# Nanobody variants against sporulation phosphorelay system protein KapB

Target, KapB: MHVEFIQAKYKTGVYIGELLEKRESEQKGLMKVLAVVKHPTQGDLHQPKQSDVAYFHQRKALAEFEKTWVPLATVTLYKGEVPSYKDSLKTAWQEKYDQLSTKQTPFAQLSIQHLKELRTEYGI

Starting nanobody (VHH), numbered sequentially along the chain: QLQLVESGGGLVQAGGSMRLSCAASRNINLYSLGWHRQAPGKQRELVAKISGTSTDYADSVKGRFTISRDNTKNTVYLQMNSLKVEDTAVYYCAAQYLNSSLIYWGQGTQVTVSS

Backbone model:
């Protein structure tokens, strides 16, 4: 039996996972998370990349084996090697941190502050 | 920050072979990896690139150079065969995560091909 992996978006994060169920009528699929590709963007989903908001949200990556519904429009087949969840989380976190570190904006600075707190929480 | 450390350079006679290695400080599974080189007085040029299983080479090295990767060792290699004097350069390892504009560079390793 061949296991097919997918890549999909959940909010601002991108993940590799298993597609457990597909609901065509609702245009969503149930994904079991295996790895993190892109760490979620910090802040307000409705005011992206802004620091001057009523509440600047800290946004965690989905956990290993977490099951969540993702929009089918974001689902693509994933054919590469699947990294371990821990390695993928470390890499995704570090890449977001490094990209923000090249910027000198208040949004980047506040995002980095939240990412440092998340690093501690993840134990990475 | 991703650290890249090249090794394997040195002096080699024309027609000889040499393998360069580039060790990465963390998992490289989702990175696009490449080798660039810069000869004295010239611009840095792409030599070889690997993304997933896809490879691409500069015309000047096709058939002579092979890029490969070992994700379990976080290492990328450049096998250089049939070396020519014009291959003399500092060789740099480079990495790019997905389609990010951020490129990580190693410090470089000197390759000198004598006639």
């Amino acid at each position: 039996m061949h296991v097919e992996f997918i890549q999909a978006k959940y909010k601002t994060g991108v993940y590799i996972g298993e597609l457990l169920e597909k609901r065509e009528s609702e245009q969503k699929g149930l994904m079991k998370v295996l790895a993190v590709v892109k760490h979620p963007t910090q802040g307000d989903l409705h005011q992206p990349k802004q620091s001057d908001v009523a509440y600047f949200h800290q946004r965690k990556a989905l956990a290993e084996f977490e099951k969540t519904w993702v929009p089918l429009a974001t689902v693509t087949l994933y054919k590469g090697e699947v990294p371990s969840y821990k390695d993928s989380l470390k890499t995704a976190w570090q890449e977001k941190y490094d990209q923000l570190s090249t910027k000198q904006t208040p949004f980047a600075q506040l995002s980095i502050q939240h990412l440092k707190e998340l690093r501690t929480e993840y134990g990475i | 920050q991703l650290q890249l450390v090249e090794s394997g350079g040195g002096l080699v006679q024309a027609g000889g072979s040499m393998r360069l290695s580039c060790a990465a400080s963390r998992n490289i599974n989702l990175y696009s990896l490449g080798w660039h080189r810069q000869a004295p007085g010239k611009q840095r040029e792409l030599v070889a690139k690997i993304s997933g299983t896809s490879t691409d080479y500069a015309d000047s090295v096709k058939g002579r150079f092979t890029i490969s990767r070992d994700n379990t060792k976080n290492t990328v290699y450049l096998q250089m065969n049939s070396l020519k004097v014009e291959d003399t350069a500092v060789y740099y390892c480079a990495a790019q995560y997905l389609n990010s504009s951020l490129i990580y560079w190693g410090q470089g390793t000197q390759v000198t091909v004598s006639s």

All structures and changes in binding described here are computational predictions, not measurements.

## CDR1 and the target loop around P83

Trial 1 introduces N29T in the binder's CDR1, where the asparagine hydrogen-bonds to target E81 and rests against P83. The mutation is expected to enhance affinity. T29 gives up the hydrogen bond but lies against both loop residues, and binder L30 now reaches P83 too, suggesting that close fit matters more here than that polar contact. This variant becomes the template, the design on which further mutations are made.

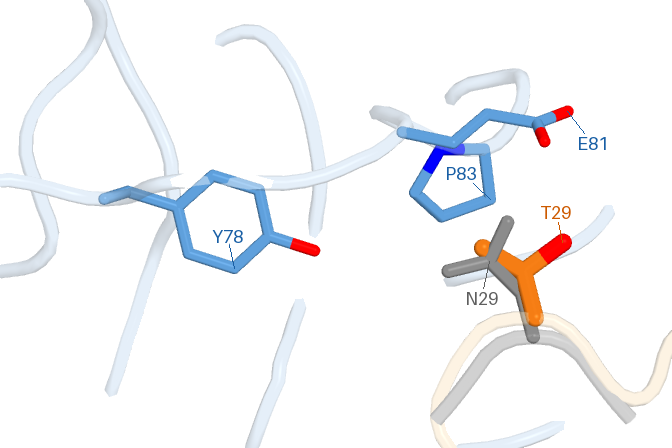
N29T beside target Y78, E81 and P83, with the old side chain in gray, the new one in orange and target residues in blue. Dashes in these pictures mark polar contacts in a single prediction; the text counts only contacts that most of the models share.

Trial 2 combines L30Y in CDR1 with L98F in CDR3. Both leucines touch target V37, and L30 also meets P83. The pair is predicted to be very harmful, and the template is kept. No reliable binding pose emerges, so there are no new contacts to explain the loss or to assign it to either mutation.

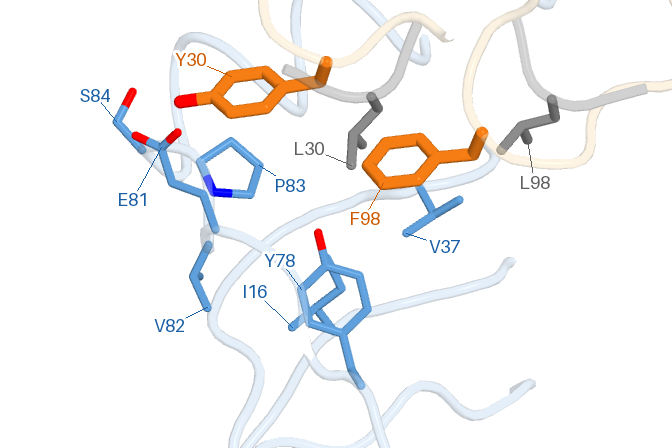
L30Y and L98F with target I16, V37, Y78 and the loop from E81 to S84.

Trial 3 pairs L30Y with Y104F, changing the leucine on target V37 and P83 and a CDR3 tyrosine that hydrogen-bonds to target E95 and D98. This is expected to reduce affinity sharply. Again the binder cannot be placed with confidence. L30Y is common to both trials, and its hydroxyl may be poorly accommodated in a largely nonpolar patch, although neither trial isolates it.

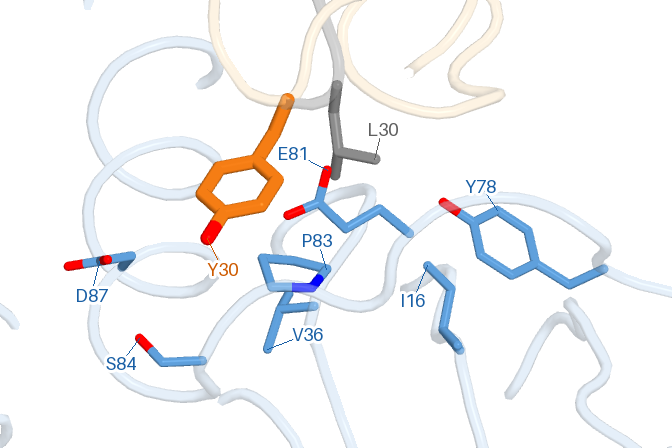
L30Y among target I16, V36, Y78 and P83.

## CDR3 between target V37 and the acidic helix

Trial 4 makes L30W and Y97D. Binder L30 sits on target V37 and P83, while Y97 hydrogen-bonds to the V37 backbone and lies along helix residues T91 and E95. The combination is predicted to be severely harmful. Its pose is uncertain, but tryptophan may be too bulky, and aspartate would replace a large contact surface with a negative charge near target E95.

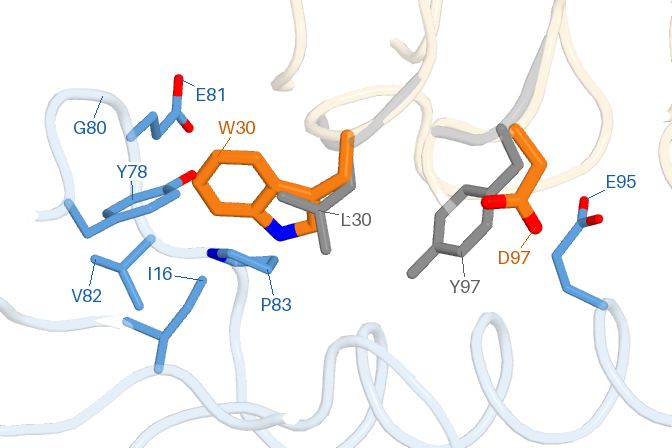
L30W and Y97D laid onto the template's pose, with target I16, Y78, P83 and E95.

Trial 5 tests Y97F with L102R. The tyrosine links the target's V37 backbone to T91 and E95, and the leucine leans on target D98. Together they are expected to reduce affinity greatly. F97 keeps the helix contacts but has no hydroxyl for the backbone bond. R102 stays against D98 and hydrogen-bonds to its backbone without forming a salt bridge, so the added charge seems to offer little compensation.

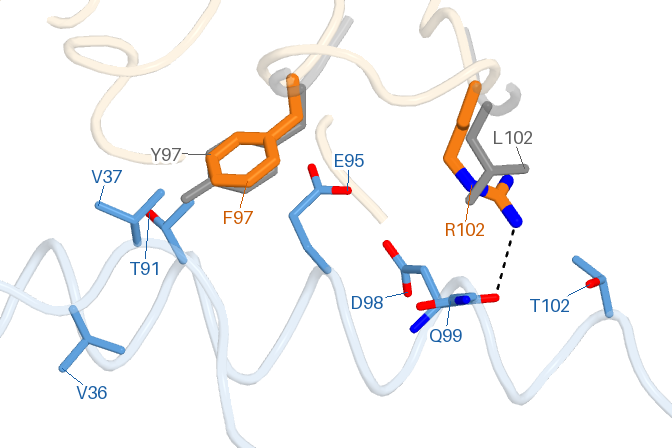
Y97F and L102R with target V37, T91, E95 and D98.

## The CDR1 and CDR3 edges of the interface

Trial 6 introduces T29Y and S100I. Binder T29 contacts target E81 and P83, whereas S100 only grazes Q99. The mutations are predicted to be strongly harmful. Y29 retains P83 alone, binder N27 loses target D87, and binder L30 loses P83, while I100 remains marginal. The losses cluster in CDR1, which suggests that the rigid ring fits poorly there, though S100I may contribute.

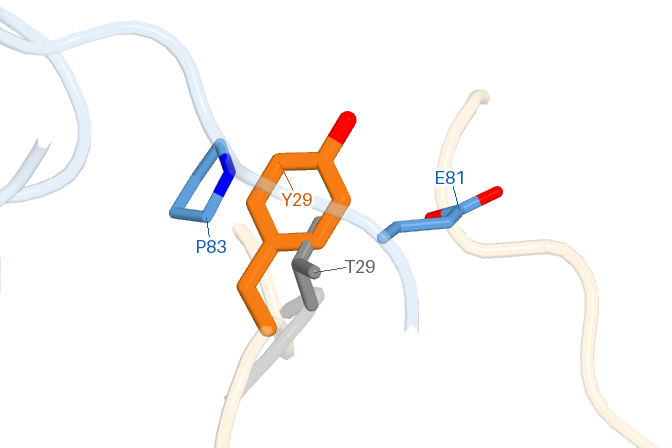
T29Y next to target E81 and P83.

In trial 7, N27D alters a residue resting on target D87, and S100N alters the serine at the fringe of Q99. The pair is expected to reduce affinity. D27 has no stable partner, N100 bonds to the target's V37 backbone, and the binder shifts. New contacts form, including binder L30 with target D87, but T29 leaves target E81 and P83, and L30 leaves V37. Repulsion between D27 and target D87 is one plausible cause.

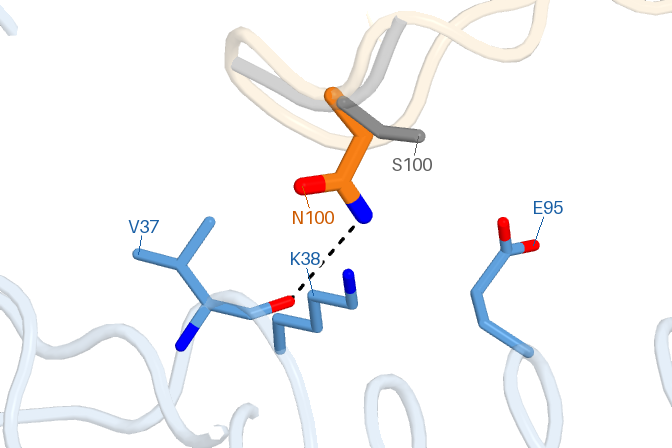
S100N with target V37, K38 and E95, the template laid onto the variant's pose.

Trial 8 makes T29S, at the contact with target E81 and P83, and L102D, at the contact with target D98. The result is predicted to be harmful. S29 makes no lasting contact, and D102 merely brushes target Q99. In a shifted pose, binder Y97 gains bonds to the backbone of target V36 and S88, but binder N27, L30 and N71 lose D87, V37 and E81, respectively. Either the lost methyl group or an acid placed beside D98 could be responsible.

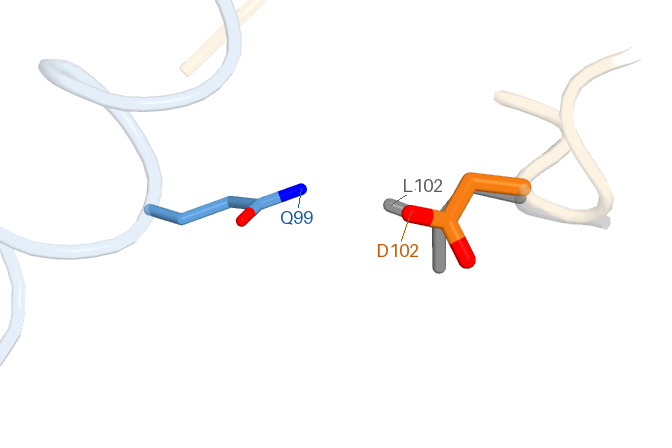
L102D near target Q99, the template laid onto the variant's pose.

## Side chains around target V37, T91 and E95

Trial 9 removes two hydroxyls with Y31F and Y97F. Both tyrosines lie on target T91 and E95, with Y31 hydrogen-bonding to E95 and Y97 to the V37 backbone. This is expected to reduce affinity substantially. Both rings remain on the helix and F97 touches V37, but the hydrogen bonds are gone. Ring packing alone appears to be a poor substitute for packing with a polar anchor.

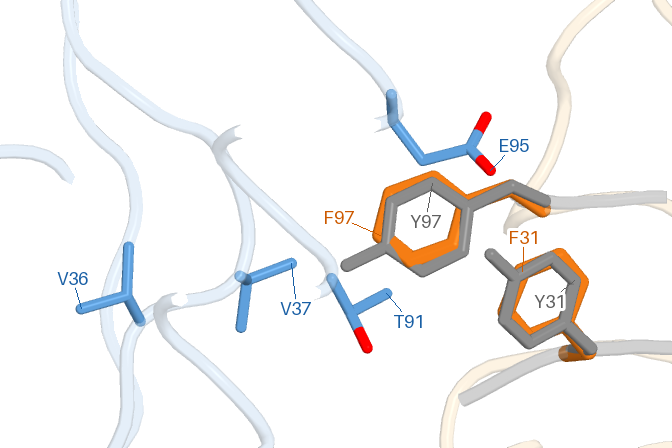
Y31F and Y97F with target V36, V37, T91 and E95.

Trial 10 combines L98F with Y104H. The leucine touches target V37, and the tyrosine rests on E95 while bonding to both E95 and D98. The pair is predicted to be harmful. F98 spreads across target V14, V37 and K38, whereas H104 keeps only a bond to E95. A looser hold on the acidic helix may outweigh the added packing, although the two effects are not separated.

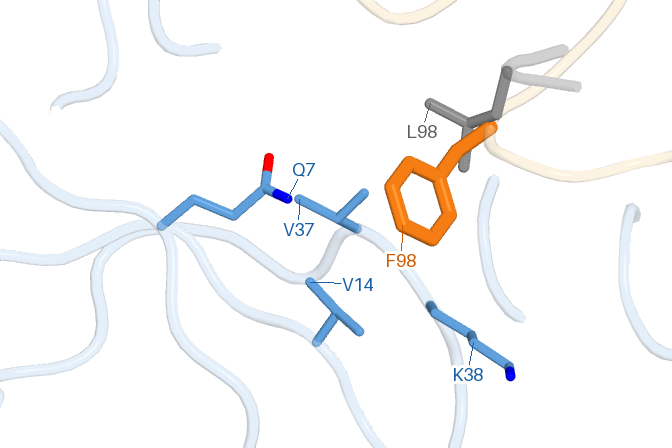
L98F with target Q7, V14, V37 and K38.

Trial 11 makes the single mutation Y97K, replacing the ring that spans the target's V37 backbone, T91 and E95. It is expected to reduce affinity sharply. K97 still bonds to that backbone and adds a salt bridge to E95, but the pose moves, and binder R26, N27 and Y31 lose their packing against target Q94, D87 and T91, respectively. A complementary charge apparently cannot replace the shape of the ring.

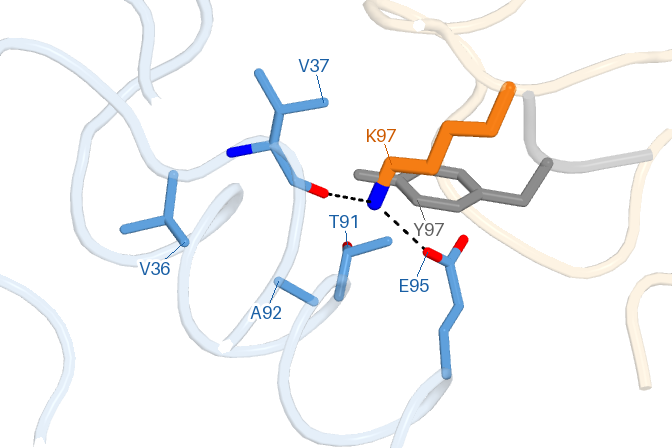
Y97K with target V37, T91, A92 and E95.

Trial 12 tests Y97F alone, deleting the hydroxyl that bonds to the target's V37 backbone. The mutation is predicted to be harmful. F97 still lies on T91 and E95, so the missing bond is the likely cost. The penalty is smaller than in trials 5 and 9, implying that L102R and Y31F each add harm, at least alongside F97.

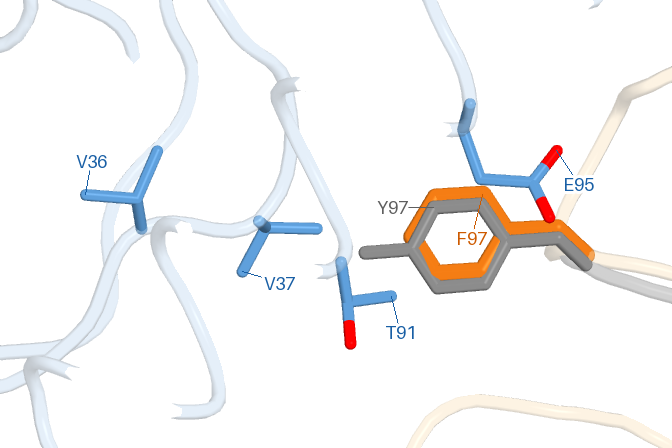
Y97F with target V36, V37, T91 and E95.

## CDR1 and neighboring position 97

Trial 13 introduces T29V and L30F. The threonine contacts target E81 and P83, and the leucine V37 and P83. The pair is predicted to be harmless but brings no clear gain, so the template stays. V29 preserves both loop contacts, F30 extends to target I16 and Y78, and binder R26 picks up target T91. Position 29 thus seems not to need a hydroxyl, and position 30 can accept a nonpolar ring in this setting.

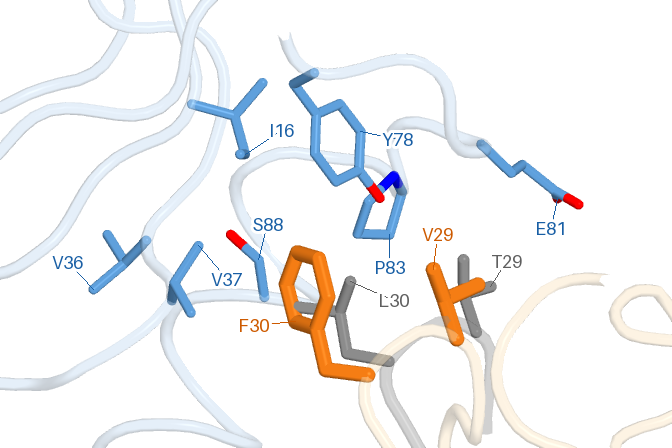
T29V and L30F with target I16, V37, Y78, E81 and P83.

Trial 14 pairs T29N, which restores the starting residue against target E81 and P83, with Y97A, which truncates the tyrosine spanning target V37, T91 and E95. This is expected to reduce affinity greatly. The model finds no dependable pose. Trial 1 already favors threonine over asparagine, and alanine probably compounds the loss by removing both ring and hydroxyl.

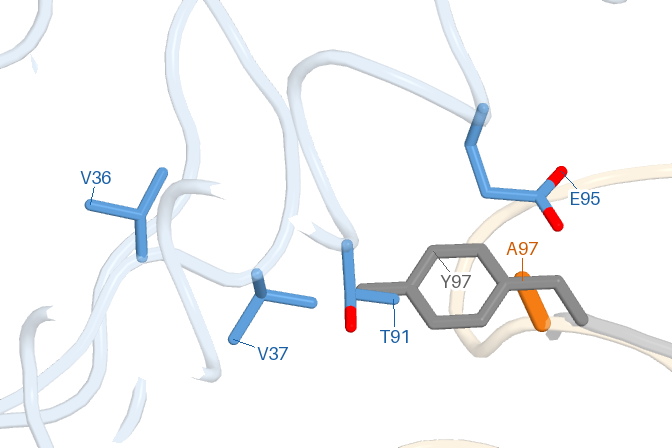
Y97A with target V36, V37, T91 and E95.

Trial 15 makes N27K and T29M, at residues that touch target D87 and the E81 and P83 pair, respectively. The mutations are predicted to be helpful, and both enter the template. Each new side chain keeps its predecessor's partners, although binder L30 loses target V37 and framework N71 loses its bond to target E81. The contacts alone do not explain the gain. Lysine may suit the acidic surroundings even without a salt bridge, and flexible methionine may mold well to the loop.

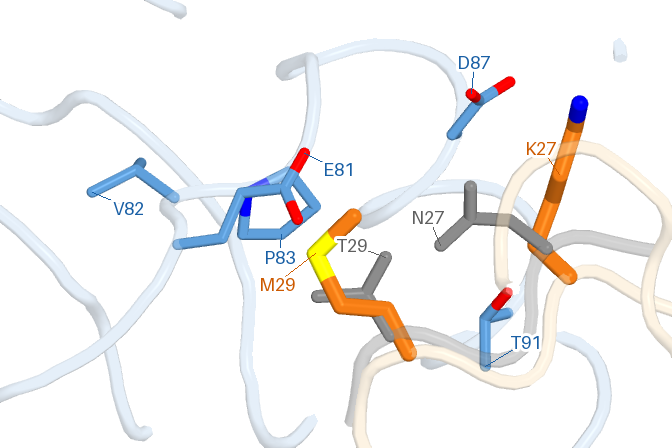
N27K and T29M with target E81, P83, D87 and T91.

## The acidic helix and the strands bearing Q7 and V37

Trial 16 combines L98I, at the contact with target V37, and Y104R, replacing the tyrosine that hydrogen-bonds to target E95 and D98. The pair is expected to enhance affinity and is carried into the template. R104 forms salt bridges with both acids, while I98 only skims target Q7, V37 and Y78. Binder N99 gains a hydrogen bond to Q7, and binder L102 leaves D98. Charge pairing is an attractive explanation, but I98 could also help by repositioning its neighbor.

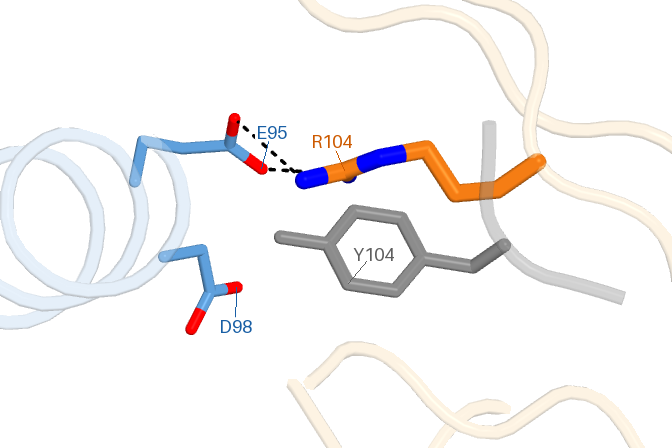
Y104R with target E95 and D98.

Trial 17 tests Y97W. In the current template, the tyrosine bonds to the target's V37 backbone and sits against V37, T91 and E95. The mutation is predicted to be highly harmful. W97 keeps the backbone bond and touches T91, A92 and E95, but binder N99 loses target Q7, and R104 loses its salt bridge to D98. The larger ring probably displaces other parts of CDR3.

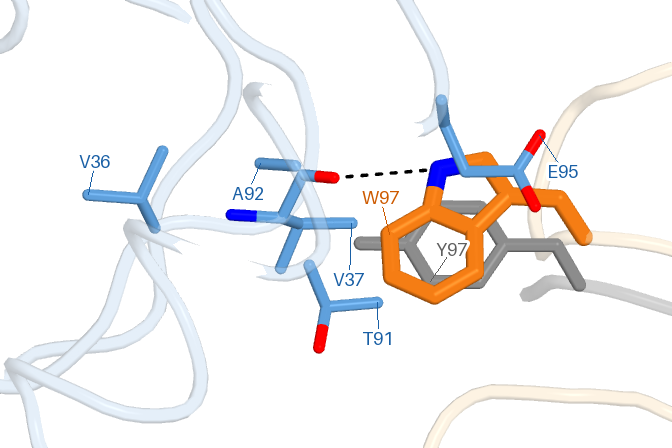
Y97W with target V37, T91, A92 and E95.

Trial 18 makes L30V and N99D, changing the leucine on target P83 and the asparagine bonded to target Q7. Together they are expected to reduce affinity severely, and neither is kept. With no trustworthy pose, the cause is unresolved. Valine may be too short to reach P83, and aspartate loses the amide's hydrogen-bond donor while adding negative charge near an acidic site.

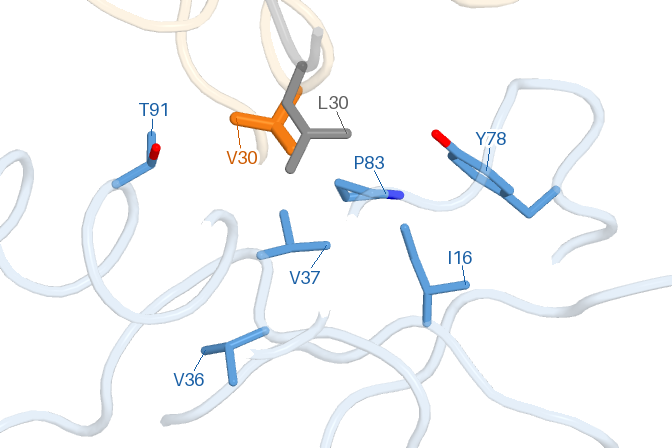
L30V with target I16, V37, Y78 and P83.

## The interface as a whole

The best design is the template from trial 16. It differs from the start by N27K, N29M, L98I and Y104R, which together are expected to enhance affinity greatly, and its interface is predicted with confidence.

Final sequence: QLQLVESGGGLVQAGGSMRLSCAASRKIMLYSLGWHRQAPGKQRELVAKISGTSTDYADSVKGRFTISRDNTKNTVYLQMNSLKVEDTAVYYCAAQYINSSLIRWGQGTQVTVSS

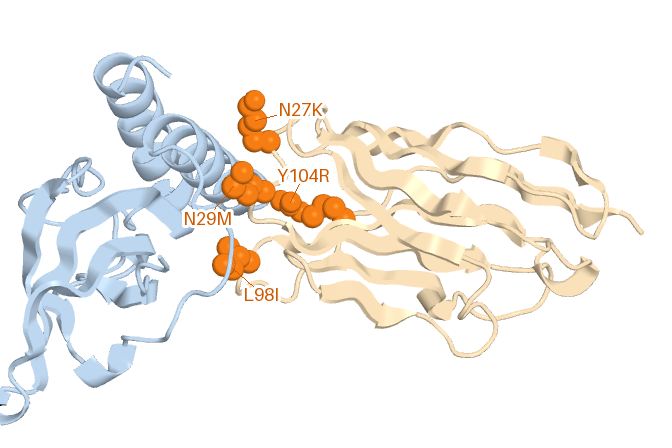
The final complex, with the target in pale blue, the binder in pale orange and side chains that differ from the start as orange spheres.

The predictions favor a binder that lays two tyrosines, Y31 and Y97, against target T91 and E95, with hydrogen bonds to E95 and the V37 backbone, respectively. The evidence is clearest at position 97, where phenylalanine, lysine and tryptophan each fare worse as single mutations. Around this core, positive charge appears to suit the acidic helix: binder R26 and R104 both form salt bridges with target E95 and D98, and K27 lies against D87.

At the target's P83 loop, the predictions favor a side chain that packs closely at binder position 29, such as methionine or threonine, and leucine at 30, with phenylalanine tolerated alongside V29. On the strand side, the best design has isoleucine at 98 and a neutral amide at 99 that bonds to target Q7.

The predictions argue against removing the core tyrosine hydroxyls or resizing residue 97. On the evidence of paired mutations only, they also disfavor aspartate at 27, 97, 99 or 102, arginine at 102, serine or tyrosine at 29, and tyrosine, tryptophan or valine at 30. An added contact, even a salt bridge, is not enough to improve predicted affinity if it comes at the expense of the tyrosine core.